The site on prefoldin subunit 2 posed a problem of mixed chemistry. Helices and strands bring aliphatic and aromatic side chains together beside charged ones, so a binder has to cover nonpolar surface without stripping water from charges it cannot pair. The binder here was a nanobody, varied by scripted swaps, each made on the current lead and compared with it. Nothing was measured: all structures and effects on binding were computed.

Target sequence: MPEIEKKSELNLSQQYNLYKHSLQQLAQKIGDLEVESNEHTLVIETLTNHPSERKCFRMIGGVLVEKSVKEVIPFLKTNQEGLKSTIEQLLRQYKSEEEQFNKWQKDNNVKIVQ

Starting nanobody: ELQLVESGGGLVQAGGSLTVSCAASGFTISSYILGWSRQAPGKERELVAYITSDGNINYEDTVKGRFTISRDNAKNTLYLQMNSLKPEDTAMYYCARLSRSWVVPAYWGQGTQVTVSG

This is the structural model for those sequences.
């Protein structure tokens, strides 16, 4: 096979895989953050059903640090707002990259098989 | 996806023993902090025992010396062995997966009822 023709096909395949990899990494990151955000919701619900002076513990590197429910709930809510904001940014980035990928496929007559 | 299914509850006389178990699916129990919470009628749900991923165990003072938490990683199952049961131990017992960073239950099963009479 001519080496130039083989390299041309590899270049299209390489670019396809770069788009696919980037979208997969974004989707994985979004999913990981969504799991973390949902866990914050569940922890906040659990703590809200307890007295504000109730003790709870934070695990940091195998060490337990004592906290009160009233200290922890605002901290978790602020962290969760940050997670949700990051998820929204990544979802917008995912949509933008997906549109670029679709346009690239169309412009280069790339057919998706399987 | 994630499920915690408790079983083994029942009626027992004061001074008796009972073991409850929790079958976990959708995650590997050895990677998380697992625990047991209980809720008596009209009371708040309280964490009574937990075991960390490293195998460290903690008990609430009211159950210390009477209850034993353990796990079988091969069966993905958590246990609570309850000895010297008292009427005050009467509650719905819930299997819980705690947060990674907080000793606070985040996921619960439907619970199994333990009733101690006499």
């Amino acid at each position: 096979m001519p080496e130039i023709e083989k390299k041309s096909e590899l270049n299209l395949s390489q670019q396809y895989n770069l788009y696919k990899h980037s979208l997969q990494q974004l989707a994985q990151k979004i999913g990981d953050l969504e799991v973390e955000s949902n866990e914050h919701t569940l922890v906040i619900e659990t703590l809200t059903n307890h007295p504000s002076e109730r003790k709870c513990f934070r695990m940091i590197g195998g060490v337990l640090v004592e906290k009160s429910v009233k200290e922890v709930i605002p901290f978790l809510k602020t962290n969760q707002e940050g997670l949700k904001s990051t998820i929204e940014q990544l979802l917008r980035q995912y949509k933008s990259e997906e549109e670029q990928f679709n346009k690239w496929q169309k412009d280069n007559n790339v057919k998706i098989v399987q | 996806e994630l499920q915690l299914v408790e079983s083994g509850g029942g009626l027992v006389q004061a001074g008796g023993s009972l073991t409850v178990s929790c079958a976990a699916s959708g995650f590997t129990i050895s990677s998380y902090i697992l625990g047991w919470s209980r809720q008596a009628p009209g009371k708040e749900r309280e964490l009574v025992a937990y075991i960390t991923s490293d195998g460290n165990i903690n008990y609430e003072d009211t159950v210390k010396g009477r209850f034993t938490i353990s796990r079988d990683n091969a069966k993905n199952t958590l246990y609570l062995q309850m000895n010297s049961l008292k009427p005050e131990d009467t509650a719905m017992y819930y299997c819980a997966r705690l947060s990674r960073s907080w000793v606070v239950p985040a996921y619960w099963g439907q619970g199994t009822q333990v009733t101690v009479s006499g």

Residues are numbered sequentially along each chain, not by an antibody scheme.

## Step 1: S101Y

The CDR3 swap S101Y was predicted to be tolerated, with no clear gain, so the starting design remained the current lead. Binder Ser101 had made a backbone-to-backbone hydrogen bond with target Met59, on a strand, and tyrosine kept it. A main-chain bond can survive a large change of side chain, and the ring found no additional partner.

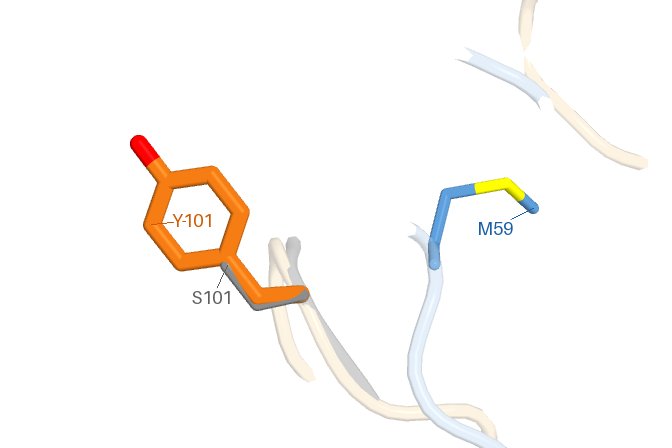
S101Y beside target Met59, with the old side chain in gray, the new one in orange and the target residue in blue. In every panel, a dashed line is a polar contact in that particular model; the description keeps to bonds found in a majority of the models.

## Step 2: P105Y

Predicted affinity fell with P105Y, and the swap was dropped. Pro105 in CDR3 had hydrogen-bonded through its backbone to Thr46 on a target helix. The tyrosine variant could not be placed reliably on the target, leaving its contacts unknown. Proline restricts backbone rotation, so its removal may have loosened the loop.

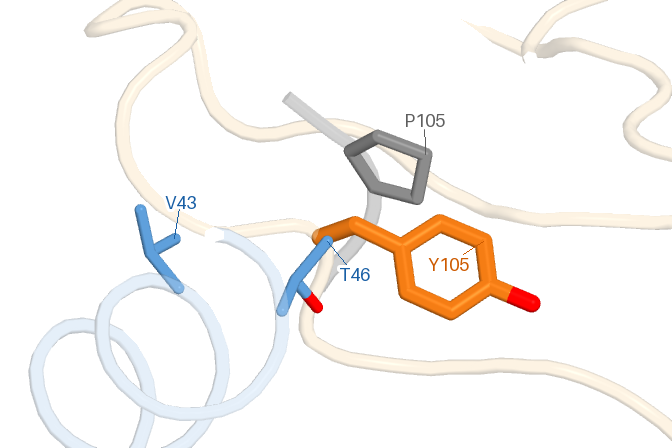
P105Y laid onto the earlier design's pose, with target Val43 and Thr46.

## Step 3: W102I

W102I was predicted to be harmful, and tryptophan stayed. This CDR3 residue had lain against target Phe57, Arg58 and Lys67 on the strands and Val72, Phe75 and Leu76 on a helix. No dependable binding geometry emerged with isoleucine, which is also hydrophobic but probably too small to span the surface that an indole ring covers.

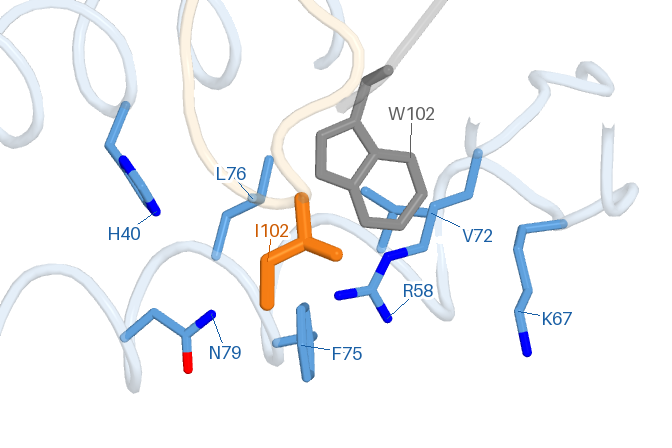
W102I overlaid on the earlier pose, among target residues including Arg58, Lys67, Val72, Phe75 and Leu76.

## Step 4: P105D

With P105D, predicted affinity fell and proline was retained. The modelled complex was too uncertain to show whether the backbone bond to target Thr46 survived. An aromatic and an acidic replacement had now both cost something, which suggested that the loss of proline's shape mattered.

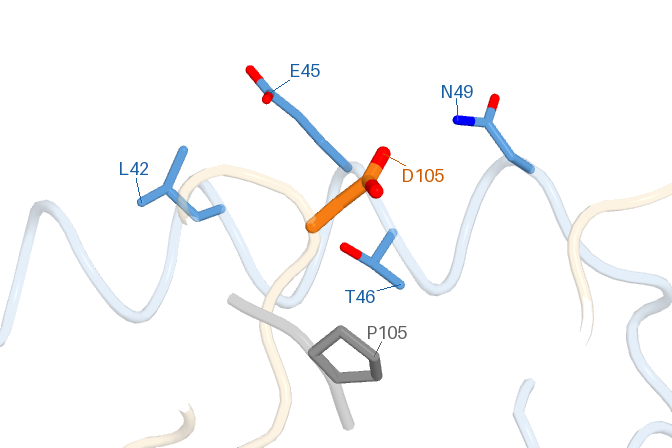
P105D superimposed on the earlier pose, near target Leu42, Glu45, Thr46 and Asn49.

## Step 5: S101D

Predicted affinity rose with S101D, and this variant became the current lead. Aspartate kept the main-chain bond to target Met59, as serine and tyrosine had. The gains lay elsewhere: new hydrogen bonds joined framework Glu44 to target His50, and CDR3 Ser99 to target Glu39. With no target partner of its own, the carboxylate may have acted by favoring a slightly different loop conformation.

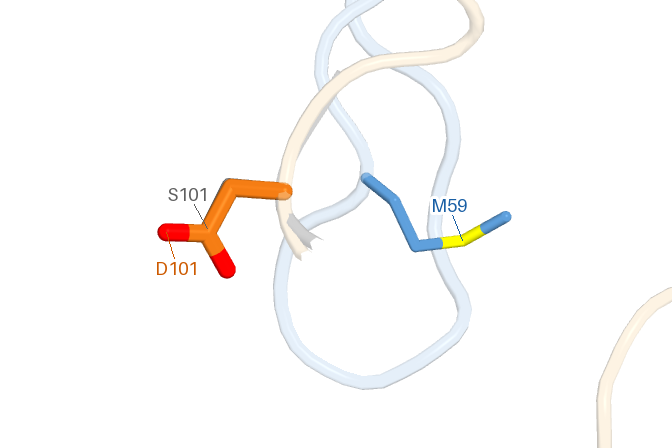
S101D next to target Met59.

## Step 6: P105R

The swap P105R was predicted to be severely damaging and was discarded. Where the proline design had a backbone bond to target Thr46, the arginine design had no well-defined fit. Losses with aromatic, negative and positive side chains were all consistent with a need for proline's constraint, although the contacts did not explain why this one was so large.

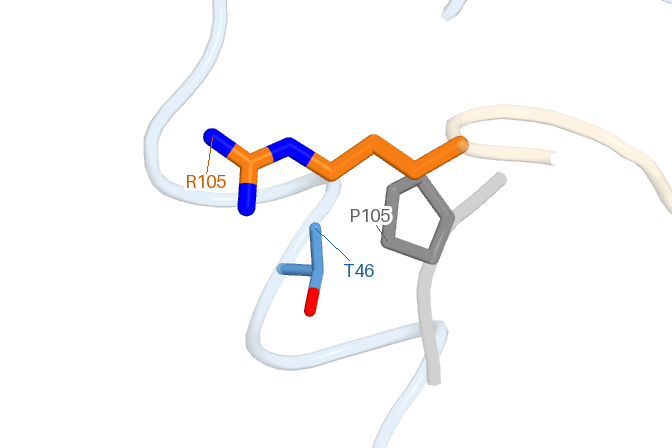
P105R beside target Thr46.

## Step 7: R97Q

R97Q made predicted affinity fall sharply, leaving the current lead unchanged. Arg97, at the base of CDR3, had formed a salt bridge with Glu39 on a target helix. Glutamine can donate hydrogen bonds but is shorter and uncharged, so it cannot reproduce that pairing. How the variant would sit on the target remained unclear.

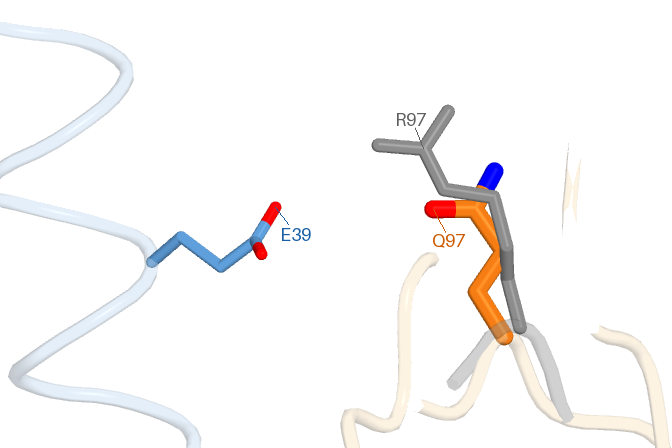
R97Q laid onto the earlier pose, with target Glu39.

## Step 8: S99G

S99G was predicted to be very harmful and was not kept. Binder Ser99 had hydrogen-bonded to target Glu39, whereas the glycine variant yielded no trustworthy complex. Glycine both removes the hydroxyl and frees the backbone, and either change could have unsettled CDR3.

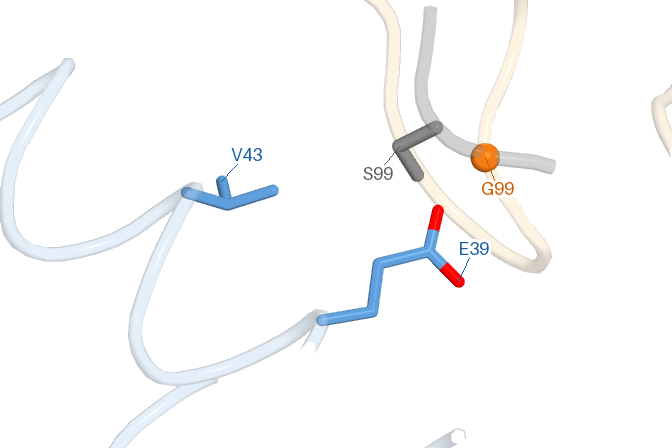
S99G near target Glu39 and Val43.

## Step 9: Y107R

Under Y107R, predicted affinity fell, so tyrosine stayed in CDR3. Tyr107 had rested against target Leu42, and arginine still did, plausibly through the nonpolar stem of its side chain. However, the hydrogen bonds from binder Glu44 to target His50 and from binder Ser99 to target Glu39 disappeared. Keeping the local contact was not enough to preserve the wider interface.

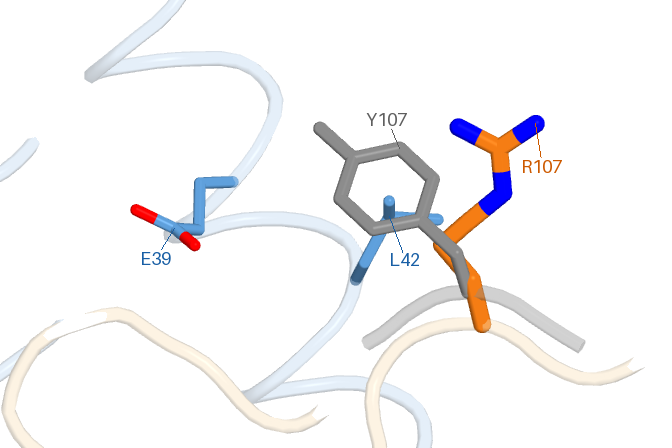
Y107R with target Glu39 and Leu42.

## Step 10: R97I

R97I was predicted to be strongly damaging and was set aside. Isoleucine cannot replace the salt bridge to target Glu39, and the variant's placement was uncertain. Neither a polar nor a hydrophobic neutral residue had stood in for arginine, suggesting that its charge or reach mattered, whether for meeting the target or for supporting the loop.

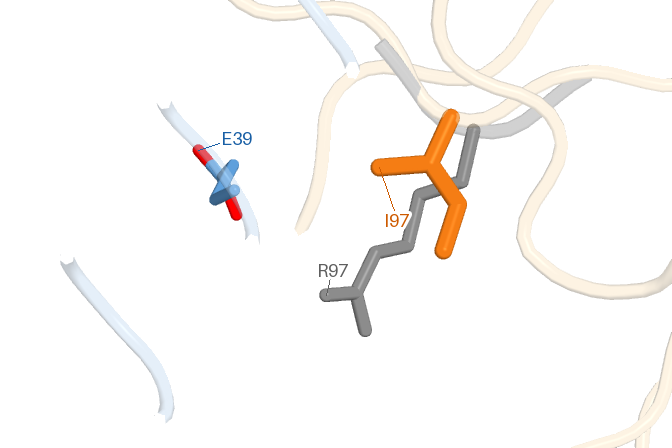
R97I overlaid on the earlier pose, beside target Glu39.

## Step 11: A106S

Predicted affinity fell with A106S, which was not carried forward. Ala106 in CDR3 had only grazed target Glu39, Leu42 and Val43, and the serine variant gave no reliable contacts to compare. A hydroxyl may be a poor match for this partly nonpolar helix face, since it is costly to dehydrate and adds little packing surface.

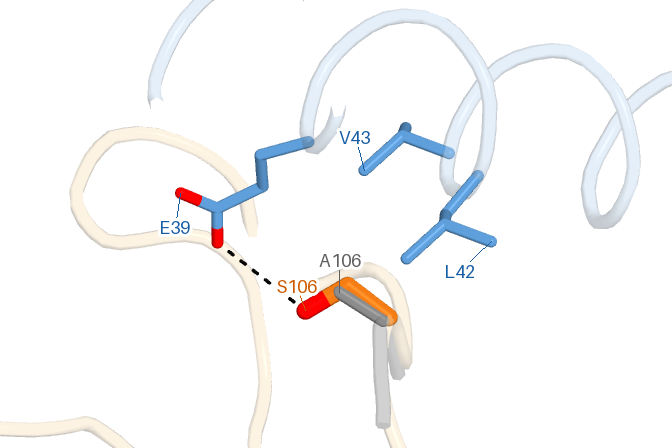
A106S facing target Glu39, Leu42 and Val43.

## Step 12: Y107S

Y107S brought a steep fall in predicted affinity, and the current lead stood. The ring that had covered target Leu42 was gone, and no convincing arrangement of the complex emerged. Arginine had still reached that leucine and had cost less, so side-chain bulk appeared to matter here.

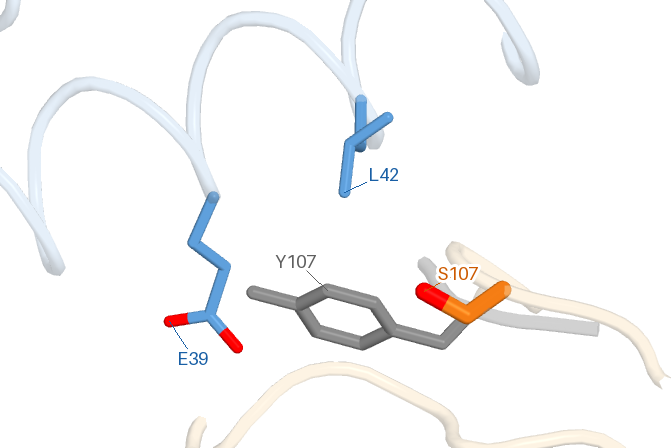
Y107S alongside target Glu39 and Leu42.

## Step 13: D101G

The swap D101G was predicted to be highly harmful, and aspartate was retained. Glycine could in principle make the same backbone bond to target Met59, but the variant could not be positioned with any certainty. Serine, tyrosine and aspartate had all supported that bond, so glycine's extra flexibility was a plausible cause.

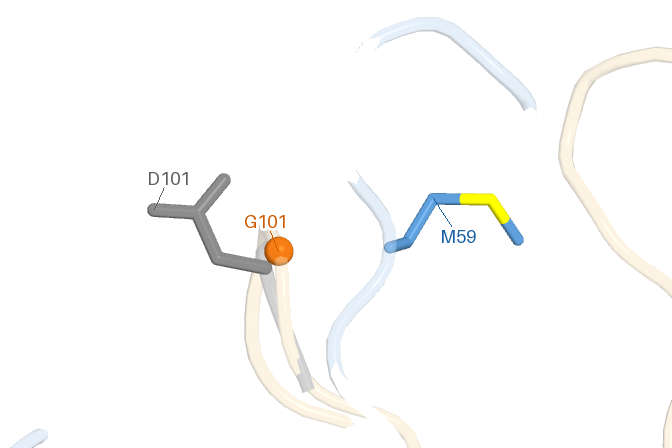
D101G beside target Met59.

## Step 14: A106L

A106L was predicted to be advantageous and joined S101D in the current lead. Leucine packed against target Glu39, Leu42 and Val43, which alanine had scarcely reached. Taken with the serine result, this suggested room for a larger nonpolar side chain on the helix face.

Contacts also shifted elsewhere. Binder Tyr50 met target Leu64, binder Thr52 met target Met59, and binder Asn56 hydrogen-bonded to the backbone of target Gly62. Meanwhile binder Glu44 lost its bond to target His50, and target Glu39 lost both its salt bridge with Arg97 and its hydrogen bond with Ser99. Those polar links were therefore dispensable in this model, hinting that the earlier losses at binder positions 97 and 99 also involved loop shape.

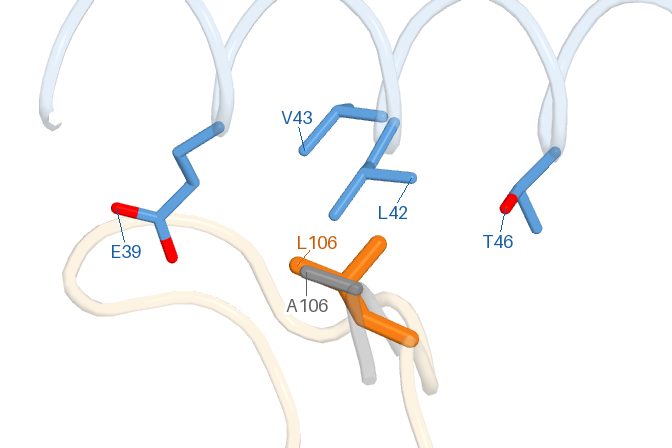
A106L with target Glu39, Leu42, Val43 and Thr46.

## Step 15: L98Y

L98Y was predicted to be harmless but offered no clear benefit, so it was not adopted. Leu98 in CDR3 had only brushed target Glu39, and tyrosine made no persistent target contact. Binder Asp54 gained a hydrogen bond to the backbone of target Gly62, and binder Arg97 regained its salt bridge with Glu39. In exchange, binder Glu44 lost its salt bridge with target Arg54, and binder Arg100 its backbone bond to Glu39. These changes may have roughly cancelled.

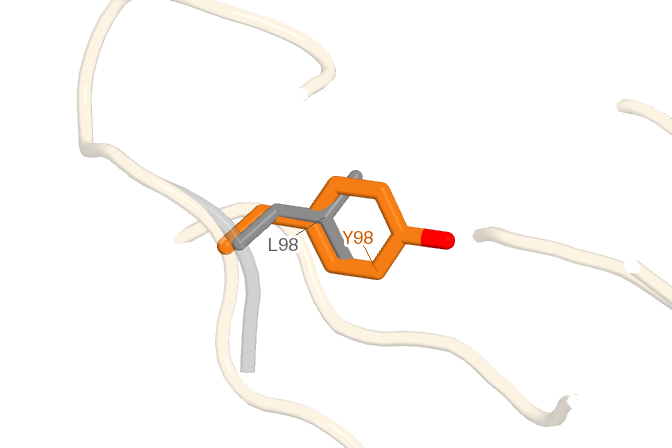
L98Y, with no target residue close enough to be drawn.

## Step 16: V103Q

With V103Q, predicted affinity fell a long way, and valine stayed. Val103 in CDR3 had both packed against target Phe57 and hydrogen-bonded to it, backbone to backbone. The glutamine variant's binding mode was unresolved. Valine's branched, nonpolar side chain favors an extended backbone and suits an aromatic neighbor, and a flexible amide probably served both roles less well.

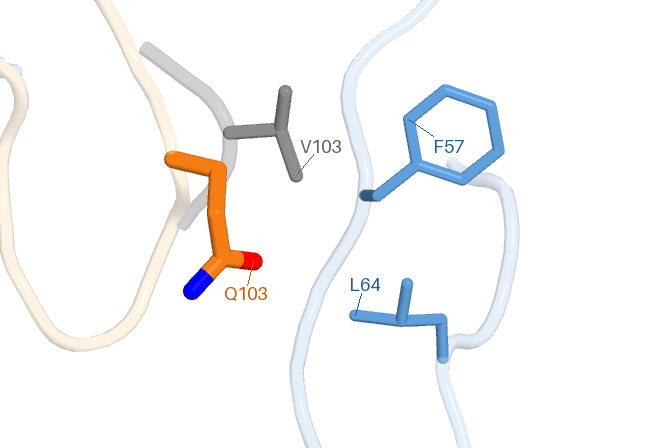
V103Q near target Phe57 and Leu64.

## Step 17: I33T

The CDR1 swap I33T was predicted to be helpful and was carried into the current lead. Ile33 had packed against target Met59 at the start but by now made only glancing contact, and threonine restored the packing. Binder Val103 also reached Met59, and binder Arg100 formed a salt bridge with target Glu36. The contacts that binder Tyr50, Thr52 and Asn56 had gained in step 14 were lost. Threonine keeps isoleucine's branching in a smaller side chain, which may have let CDR3 settle closer to the target.

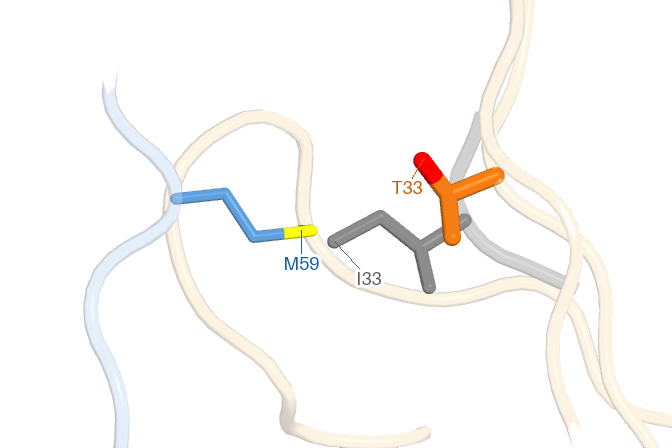
I33T next to target Met59.

## Step 18: W102I

W102I, repeated on the current lead, was predicted to be severely damaging and was rejected. Tryptophan had contacted target Cys56, Phe57, Arg58, Val72, Phe75 and Leu76. Isoleucine kept Arg58, Val72 and Leu76 and picked up Val43, but lost Cys56, Phe57 and Phe75. This supported the inference from step 3 that the position needs a broad aromatic surface as well as hydrophobicity.

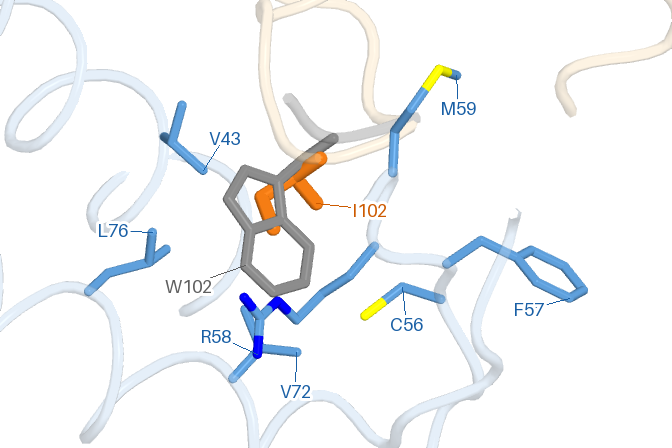
W102I among target Val43, Cys56, Phe57, Arg58, Met59, Val72 and Leu76.

## The resulting design

The best design overall came from step 17 and carried I33T, S101D and A106L. Its predicted affinity was far above that of the start, and its interface was modelled with confidence.

Final nanobody: ELQLVESGGGLVQAGGSLTVSCAASGFTISSYTLGWSRQAPGKERELVAYITSDGNINYEDTVKGRFTISRDNAKNTLYLQMNSLKPEDTAMYYCARLSRDWVVPLYWGQGTQVTVSG

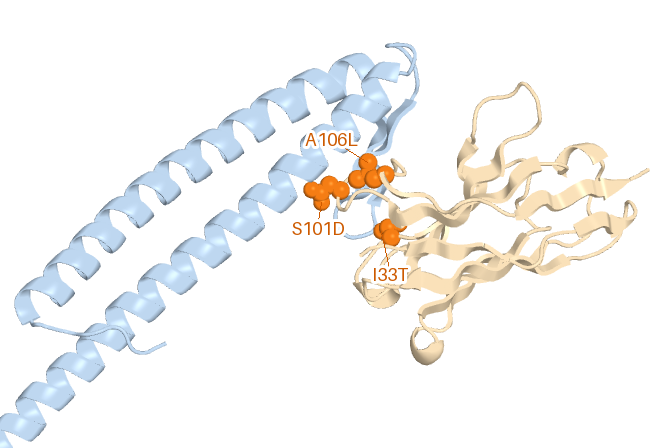
The whole final complex, with the target in pale blue, the binder in pale orange and the side chains that differ from the start as orange spheres.

## What this target wants

The predictions favor an interface carried by CDR3, pairing its backbone with a target strand while covering the neighboring helices. Binder positions 101 and 103 supply the main-chain bonds to target Met59 and Phe57, with aspartate and valine the preferred residues among those tried. Position 102 favors tryptophan, broad enough to span strand and helix.

Along the helix from target Glu39 to Leu47, the models favor nonpolar bulk: leucine at binder position 106 and tyrosine at 107, alongside Val104, which was never varied. In CDR1, the compact Thr33 suits target Met59. The target's acidic Glu36 and Glu39 are met by binder Arg100 and Ser99, while framework Glu44 pairs with target Arg54.

The predictions also favor keeping binder Arg97 and Pro105. Neither was among the final contacts, yet every replacement tried on earlier leads lowered predicted affinity. The changes to avoid elsewhere in the binder are glycine at 99 or 101, a smaller aliphatic residue at 102, polar replacements at 103 or 106, and loss of the ring at 107.